# Reading a mostly helical target one side chain at a time

This post follows a small designed protein, a 92-residue minibinder, through a series of mutations against a bacterial peptidase M15C domain-containing protein from Candidatus Levybacteria bacterium RBG_16_35_11. The target sequence may be one domain of the full protein.

Target sequence: MRLGEKQELFAQLYAEHIIWLHTCGYEVRLGDVFAREGHREGSNHYIKLAGDINLFKNGEYITTTMGHRESGEKWESRHELCRWGGNWDKDDHPGEPGEDDGNHYSLLHNGRM

Starting binder sequence: GKVSIRDLIEAFTIVAQIYFSRLEEKDDEISKKDREELKKLAEKTLKKFEEYAKKSENKGLSKKDLEELTKMVREFISTFKRIKRKADEKKG

Predicted complex (target, then binder):
């Protein structure tokens, strides 16, 4: 799948996911989607393949990766290219930190998440 | 404090920006009529999302309200895919 087609797919899945989160009782605020800076070099945020989602439940901001688990697992189920930042702790990549980033939702592109 | 669904306006704006950017890459193959159709649909969708955002801030949204928003997003995506497929067929 070419980059442009991945961008179209990401936009579709991201919008559908956010509405689904509201059906689950979450309140949502979007983080960086069209970033030009503020992420590491080669970030999928710079090519419209990643977006941050901030979740609230019962009026409280969810600060933990585990609090994002329902959302992250649903995202992963939407397409084989979907990647969620809370799950790559078990998928250590040579040369990349295994950092938990529970608000990060993306598509895989050329080995980048 | 109740968090409004104005995030959905932002999410749909992101979809629209990406899709119109993709259509600009095929400018010679997309008719003015098809481009105007998608533009009018985006505008209609955003107006409806603004109405629901105000409702959410005052009363909250029903399950049917969220289903209607989903339907409108899917209609926009479906329309884009049809226009893109039509443009791709003009090449072949």
């Amino acid at each position: 799948m070419r980059l442009g087609e991945k961008q179209e797919l990401f936009a579709q899945l991201y919008a559908e996911h956010i509405i689904w989160l509201h059906t689950c009782g979450y309140e949502v605020r979007l983080g960086d989607v069209f970033a030009r800076e503020g992420h590491r070099e080669g970030s999928n945020h710079y090519i419209k393949l990643a977006g941050d989602i901030n979740l609230f439940k019962n009026g409280e901001y969810i600060t933990t990766t585990m609090g994002h688990r329902e959302s992250g697992e649903k995202w992963e189920s939407r397409h084989e290219l979907c990647r969620w930042g809370g799950n790559w702790d078990k998928d250590d990549h040579p040369g990349e930190p295994g950092e938990d980033d529970g608000n990060h939702y993306s598509l895989l592109h050329n080995g980048r998440m | 404090g109740k968090v409004s669904i104005r995030d959905l306006i932002e999410a749909f704006t992101i979809v629209a920006q990406i899709y119109f950017s993709r259509l600009e890459e095929k400018d010679d193959e997309i008719s003015k009529k098809d481009r105007e159709e998608l533009k009018k649909l985006a505008e209609k969708t955003l107006k409806k999302f603004e109405e629901y955002a105000k409702k959410s801030e005052n009363k909250g949204l029903s399950k049917k309200d969220l289903e209607e928003l989903t339907k409108m997003v899917r209609e926009f995506i479906s329309t884009f895919k049809r226009i893109k497929r039509k443009a791709d067929e003009k090449k072949g």

## The site

The target offers mainly a helical surface, running from G4 to T23. It mixes greasy residues (F10, A11, A15, I18, I19) with polar or charged ones (E8, Q12, E16, H22). Beside it lie a strand segment with V28 and L30, and loop residues V33, F34 and K48.

The binder meets this surface with its first and third helices. In the starting model, binder I14 sits against target V33 and F34, while binder L8 covers I18, I19 and H22. Binder D7 hydrogen-bonds to H22. Binder Y19, R22, F80 and K84 gather around target E8, and binder K81 hydrogen-bonds to Q12. Binder L66 rests on H22 and T23.

Everything here, from the contacts to the verdicts, comes from computed structures; nothing was measured in a lab. "Better" and "worse" therefore describe predicted binding. Each variant is compared with the working design, which changes only when a variant ranks better.

## I to L at position 14, with F to W at position 80

This variant changed two binder residues, one on each interface helix, and ranked far worse. The working design stayed as it was.

Before the change, I14 lay against target V33 and F34, and F80 lay against E8. Afterwards, the model could not place either new side chain with confidence. Leucine is about the same size as isoleucine and just as greasy, while tryptophan is bulkier than phenylalanine. The contacts don't say which mutation did the damage.

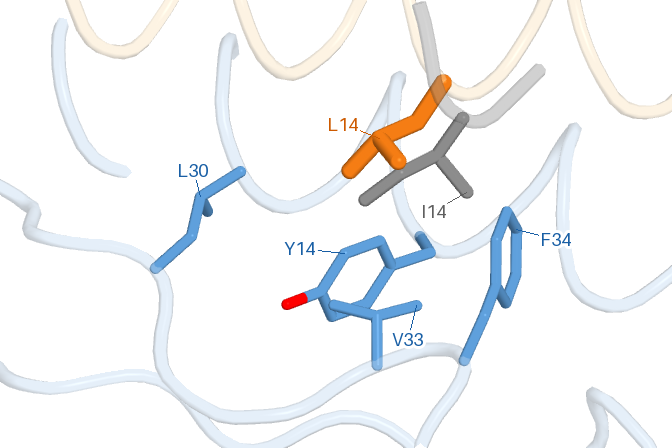
Binder position 14 with I14 in gray and L14 in orange, near target residues Y14, L30, V33 and F34 in blue. Here and below, any dashes link polar atoms that lie close in one sampled model; the discussion ignores those that don't recur across predictions.

## Y to N at position 19

Here a large aromatic residue on the first helix became a small polar one. The variant ranked far worse and was not carried forward.

Y19 had rested against target E8 and hydrogen-bonded to that residue's backbone. N19 had no reliably predicted position. One plausible reason is length: asparagine is much shorter than tyrosine and may not reach the target surface as well.

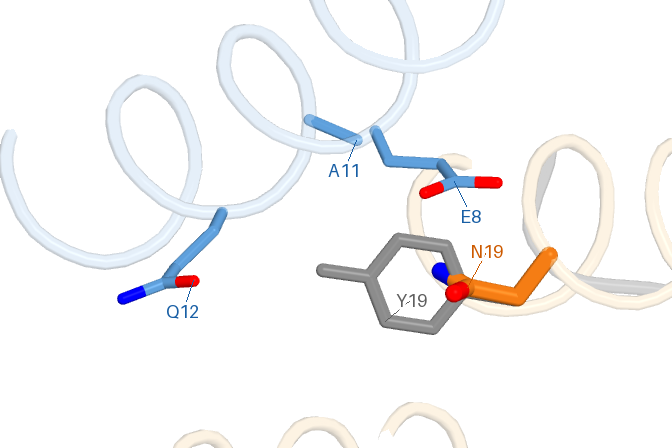
The Y19N mutation in the binder, shown with target residues E8, A11 and Q12.

## L to R at position 69, with F to Y at position 80

Both mutations sit on the third helix. Together they ranked far worse, leaving the working design unchanged.

Y80 kept the contact with target E8 and added a hydrogen bond to it. L69 had only grazed I19, and R69 settled on no lasting partner. Other contacts fell away too: L8 with I18, the Y19 hydrogen bond to the backbone of E8, and the packing of K84 against E8. Placing a charged arginine near greasy I19 may have hurt, but the pair was never separated, so this remains a suspicion.

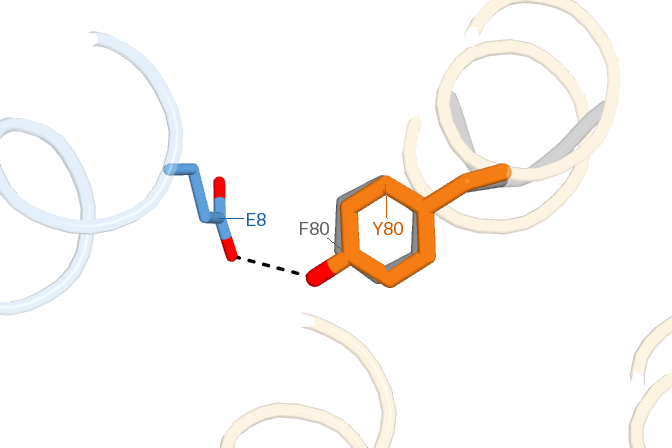
The F80Y mutation in the binder, beside target residue E8.

## L to S at position 8

This mutation replaced a greasy side chain on the first helix with a small polar one. The variant ranked worse, and the working design was kept.

L8 had covered target I18, I19 and H22. S8 exchanged all that packing for a hydrogen bond to H22, while neighboring D7 lost its own hydrogen bond to the same histidine. D7 now touched R29, and A11 touched I18. The likely reason for the drop is that serine is too small and polar to cover the two isoleucines.

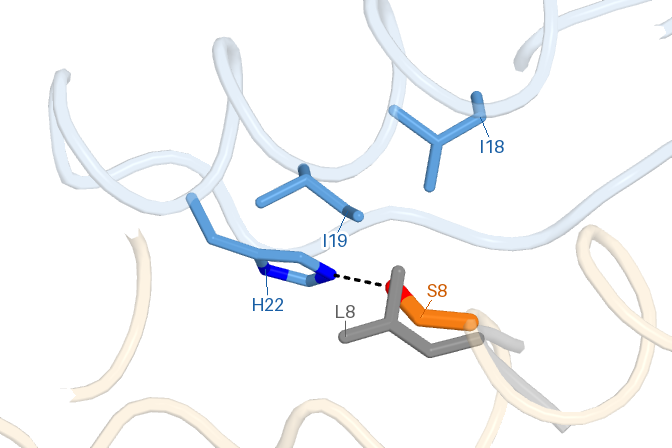
The L8S mutation in the binder, facing target residues I18, I19 and H22.

## K to L at position 81

On the third helix, a charged residue became a greasy one of moderate size. This variant ranked far worse and was set aside.

K81 had made a hydrogen bond to target Q12. L81 found no stable contact with the target, and the hydrogen bond from D7 to H22, at another part of the interface, also disappeared. A leucine side chain cannot hydrogen-bond, so losing the polar partner for Q12 probably contributed.

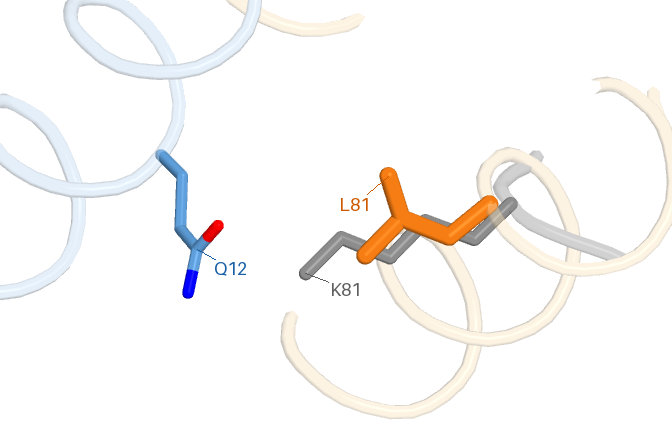
The K81L mutation in the binder, shown with target residue Q12.

## G to Y at position 1, with D to L at position 7

One mutation put an aromatic residue at the binder's first position; the other removed a negative charge at the start of its first helix. The variant ranked far worse, so neither was carried forward.

G1 had made no consistent contact. D7 had hydrogen-bonded to target H22 and packed against H22, V28 and L30. Neither Y1 nor L7 could be placed confidently. The lost hydrogen bond is one candidate cause, but with two mutations and an uncertain model, the contacts don't settle it.

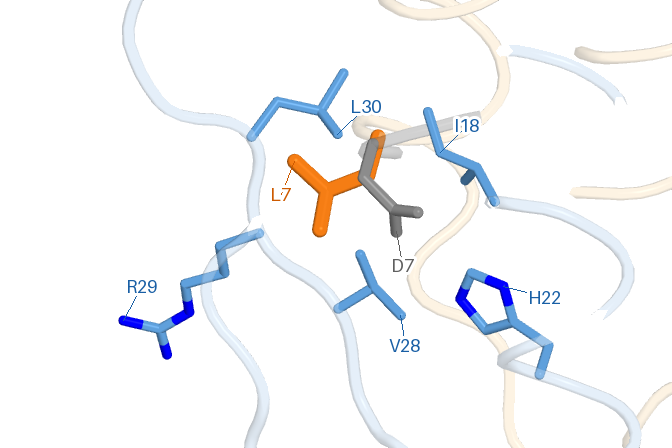
The D7L mutation in the binder, among target residues I18, H22, V28, R29 and L30.

## I to F at position 14

This variant made a single change, from a branched greasy side chain to a flat aromatic one. It ranked better and became the new working design.

I14 had touched target V33 and F34. F14 kept both and added F10, A11 and K48. The only listed loss was the contact between binder I18 and F34. The larger aromatic ring probably suits this largely greasy part of the target because it can cover more of it.

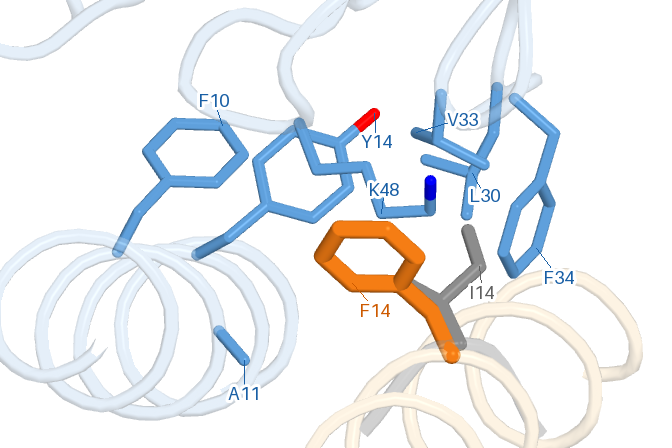
The I14F mutation in the binder, with target residues F10, A11, Y14, L30, V33, F34 and K48.

## L to Y at position 66, with I to A at position 77

Two third-helix residues changed here, one gaining an aromatic ring and the other shrinking. The pair ranked better, and both mutations joined F14 in the working design.

L66 had rested on target H22 and T23; Y66 kept those contacts and added I19. A77 still touched Q12 despite its smaller size. Along the same helix, L69 now packed against I19 and R74 against E16, while V73 moved from I19 to A15. Tyrosine's broader side chain may account for the added contact at I19, but the improvement belongs to the pair, since neither mutation was tried alone.

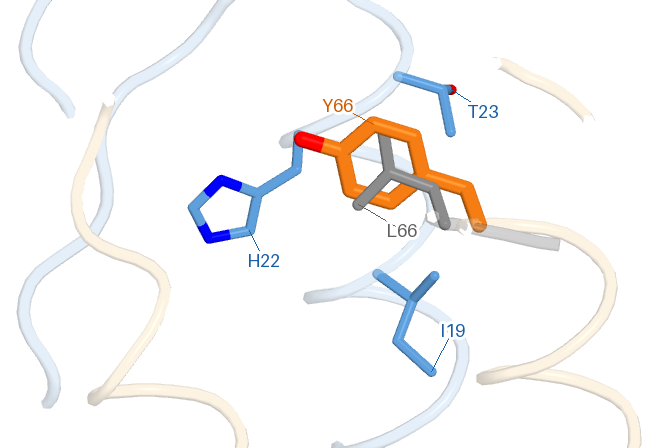
The L66Y mutation in the binder, beside target residues I19, H22 and T23.

## Q to D at position 17

This first-helix mutation exchanged a neutral polar side chain for a shorter, negatively charged one. The variant ranked about level with the working design and was not adopted.

Q17 had packed against target F34, whereas D17 only grazed it. That single contact was apparently worth little, since weakening it made no clear difference to the ranking.

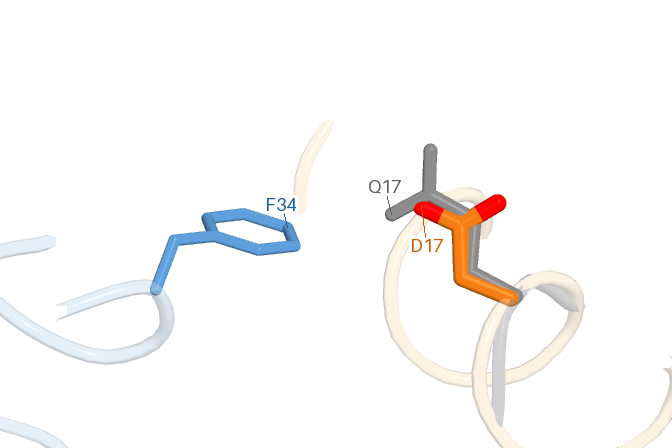
The Q17D mutation in the binder, near target residue F34.

## A to V at position 11, with V to L at position 15

Both mutations enlarged greasy side chains on the first helix. Together they left the ranking about the same, and the working design did not change.

A11 had touched target A15; V11 touched Y14 as well. V15 had touched target A11; L15 added Q12. Elsewhere, D7 lost its contact with L30, and Y19 lost its hydrogen bond to the backbone of E8. The gains and losses may have offset each other.

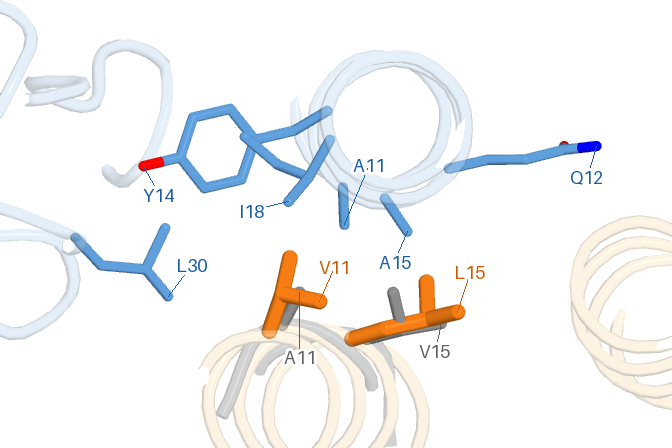
The A11V and V15L mutations in the binder, near target residues A11, Q12, Y14, A15, I18 and L30.

## D to M at position 7, with Y to A at position 66

This variant removed a charge from the first helix and an aromatic ring from the third. It came out roughly even with the working design, which was retained.

M7 gave up D7's hydrogen bond and packing with target H22, but touched V28, R29 and L30. A66 kept only a faint touch on I19 and T23, where Y66 had packed against both and against H22. Meanwhile, binder S4 formed hydrogen bonds to H22 through its backbone and its side chain, and the backbone of G1 bonded to E27. I18 lost Q7, and V73 lost A15. The new polar contacts may have made up for those removed, though the two mutations cannot be judged separately.

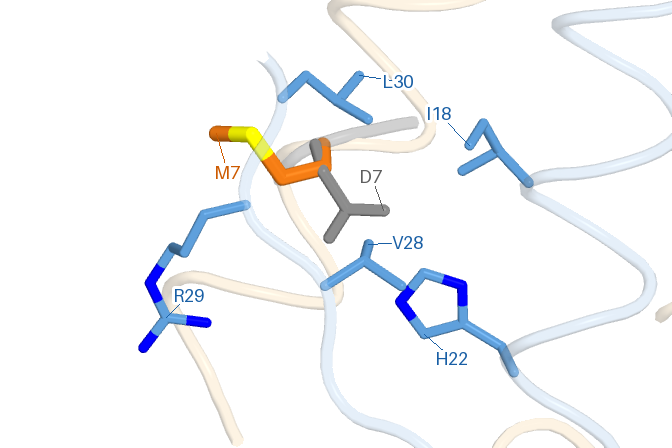
The D7M mutation in the binder, with target residues I18, H22, V28, R29 and L30.

## I to H at position 5

Just before the first helix, a greasy side chain became a polar ring. The ranking barely moved, and I5 stayed in the working design.

Both I5 and H5 packed against target H22. Around them, F49 gained a contact with I19 while L8 lost one with I18. Keeping the contact at H22 may be why the change was tolerated.

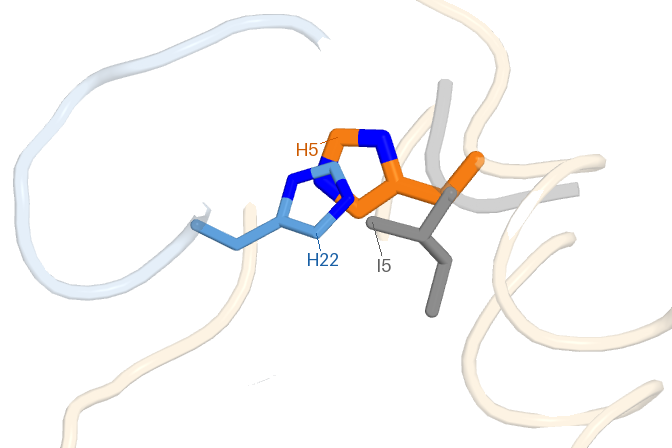
The I5H mutation in the binder, shown with target residue H22.

## Y to K at position 19

This mutation placed a long, positively charged side chain where the aromatic one had been. It ranked about the same, so the working design kept Y19.

Y19's packing and backbone hydrogen bond at target E8 gave way to a hydrogen bond from K19 to Q12. I18 picked up a contact with E8, but L69 lost I19, V73 lost A15 and A77 lost Q12. Lysine's length and polarity probably helped it find another partner, an option the shorter N19 may have lacked. That earlier variant was built on a different working design, however, so the comparison is not exact.

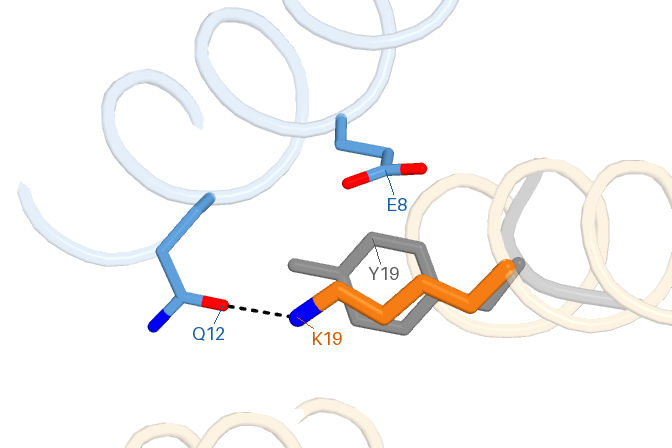
The Y19K mutation in the binder, beside target residues E8 and Q12.

## L to M at position 8, with R to Q at position 74

One mutation kept a greasy side chain on the first helix; the other removed a positive charge from the third. The variant showed no clear change in rank and was not carried forward.

M8 still packed against target I19 and H22 but let go of I18. R74 had packed against E16 and formed a salt bridge with it, which Q74 replaced with a hydrogen bond. F49 gained I19, and V73 lost A15. Both replacements preserved the broad character of the original contacts, greasy at position 8 and polar at position 74, which may explain the even result.

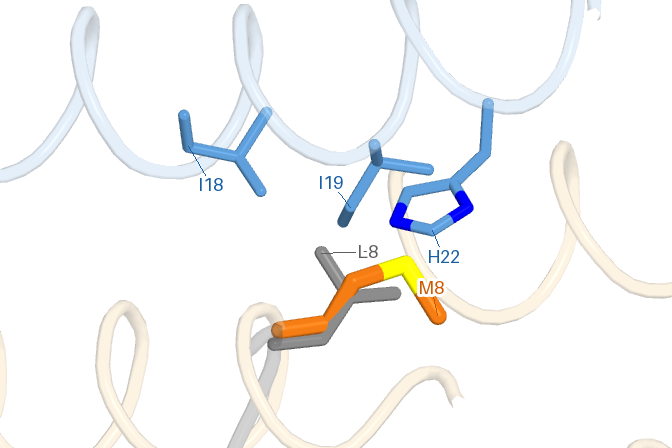
The L8M mutation in the binder, facing target residues I18, I19 and H22.

## R to K at position 22

This first-helix mutation exchanged one positively charged residue for another. It ranked about the same, and R22 remained.

R22 had packed against target G4 and E8, hydrogen-bonded to the backbone of G4 and formed a salt bridge with E8. K22 kept the packing but replaced those polar links with a hydrogen bond to Q7. Retaining a positive charge close to negative E8 may have softened the loss.

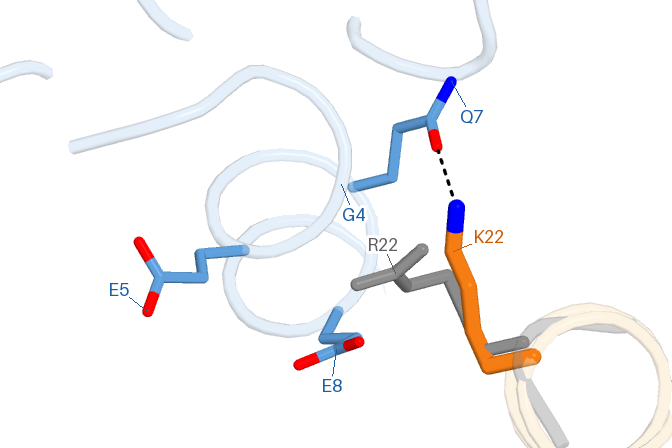
The R22K mutation in the binder, with target residues G4, E5, Q7 and E8.

## Q to Y at position 17

Here a polar side chain on the first helix became a large aromatic one. The variant ranked about even with the working design, which was left unchanged.

Y17 kept Q17's contact with target F34 and added K48, while E10 gained a contact with L30. The extra contacts brought no clear predicted benefit, and the model does not show why.

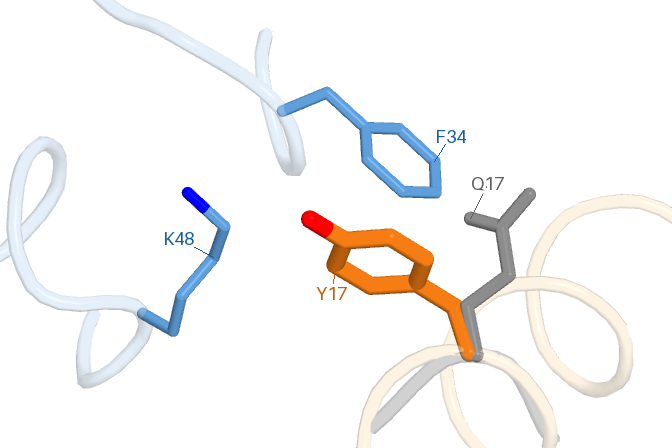
The Q17Y mutation in the binder, near target residues F34 and K48.

## The resulting design

The best design overall carries three mutations from the start: I to F at position 14, L to Y at position 66 and I to A at position 77. It ranked far better than the starting design, and its interface was predicted with confidence.

Final binder sequence: GKVSIRDLIEAFTFVAQIYFSRLEEKDDEISKKDREELKKLAEKTLKKFEEYAKKSENKGLSKKDYEELTKMVREFASTFKRIKRKADEKKG

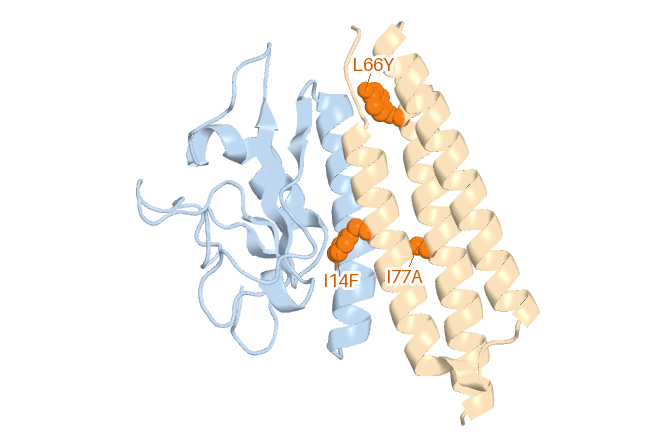
The whole final complex, with the target in pale blue, the binder in pale orange and the side chains that differ from the start as orange spheres.

## What this target wants from a binder

The predictions favor a large aromatic side chain at binder position 14, where phenylalanine reaches F10, A11, V33, F34 and K48 on the target. This is the clearest lesson, because that mutation was tested alone and ranked better. Larger is not automatically better, though: tyrosine at position 17 also added a contact and gained nothing clear.

Position 8 calls for a greasy side chain over I19 and H22. Leucine serves well, methionine was tolerated alongside a change at position 74, and serine is best avoided. On the third helix, tyrosine at 66 with alanine at 77 is a favorable pair, but how the credit divides is unknown. Alanine at 66 cost nothing clear when methionine was also present at position 7.

The polar edge needs matching partners. Lysine at 81 is favored opposite Q12, and leucine there should be avoided. Near E8, position 22 accepts either arginine or lysine, both positively charged. Position 19 seems to need reach: tyrosine and lysine ranked alike, while asparagine did far worse in the earlier design. At position 74, arginine or glutamine can engage E16, though glutamine was tested only with methionine at position 8.

Other advice is less certain. Aspartate at 7 is a sound default for meeting H22, yet methionine was tolerated in a paired variant. Arginine at 69 looks risky next to I19, but it was tested only with tyrosine at 80. Positions 5 and 17 appear forgiving, as each accepted quite different side chains with little predicted effect.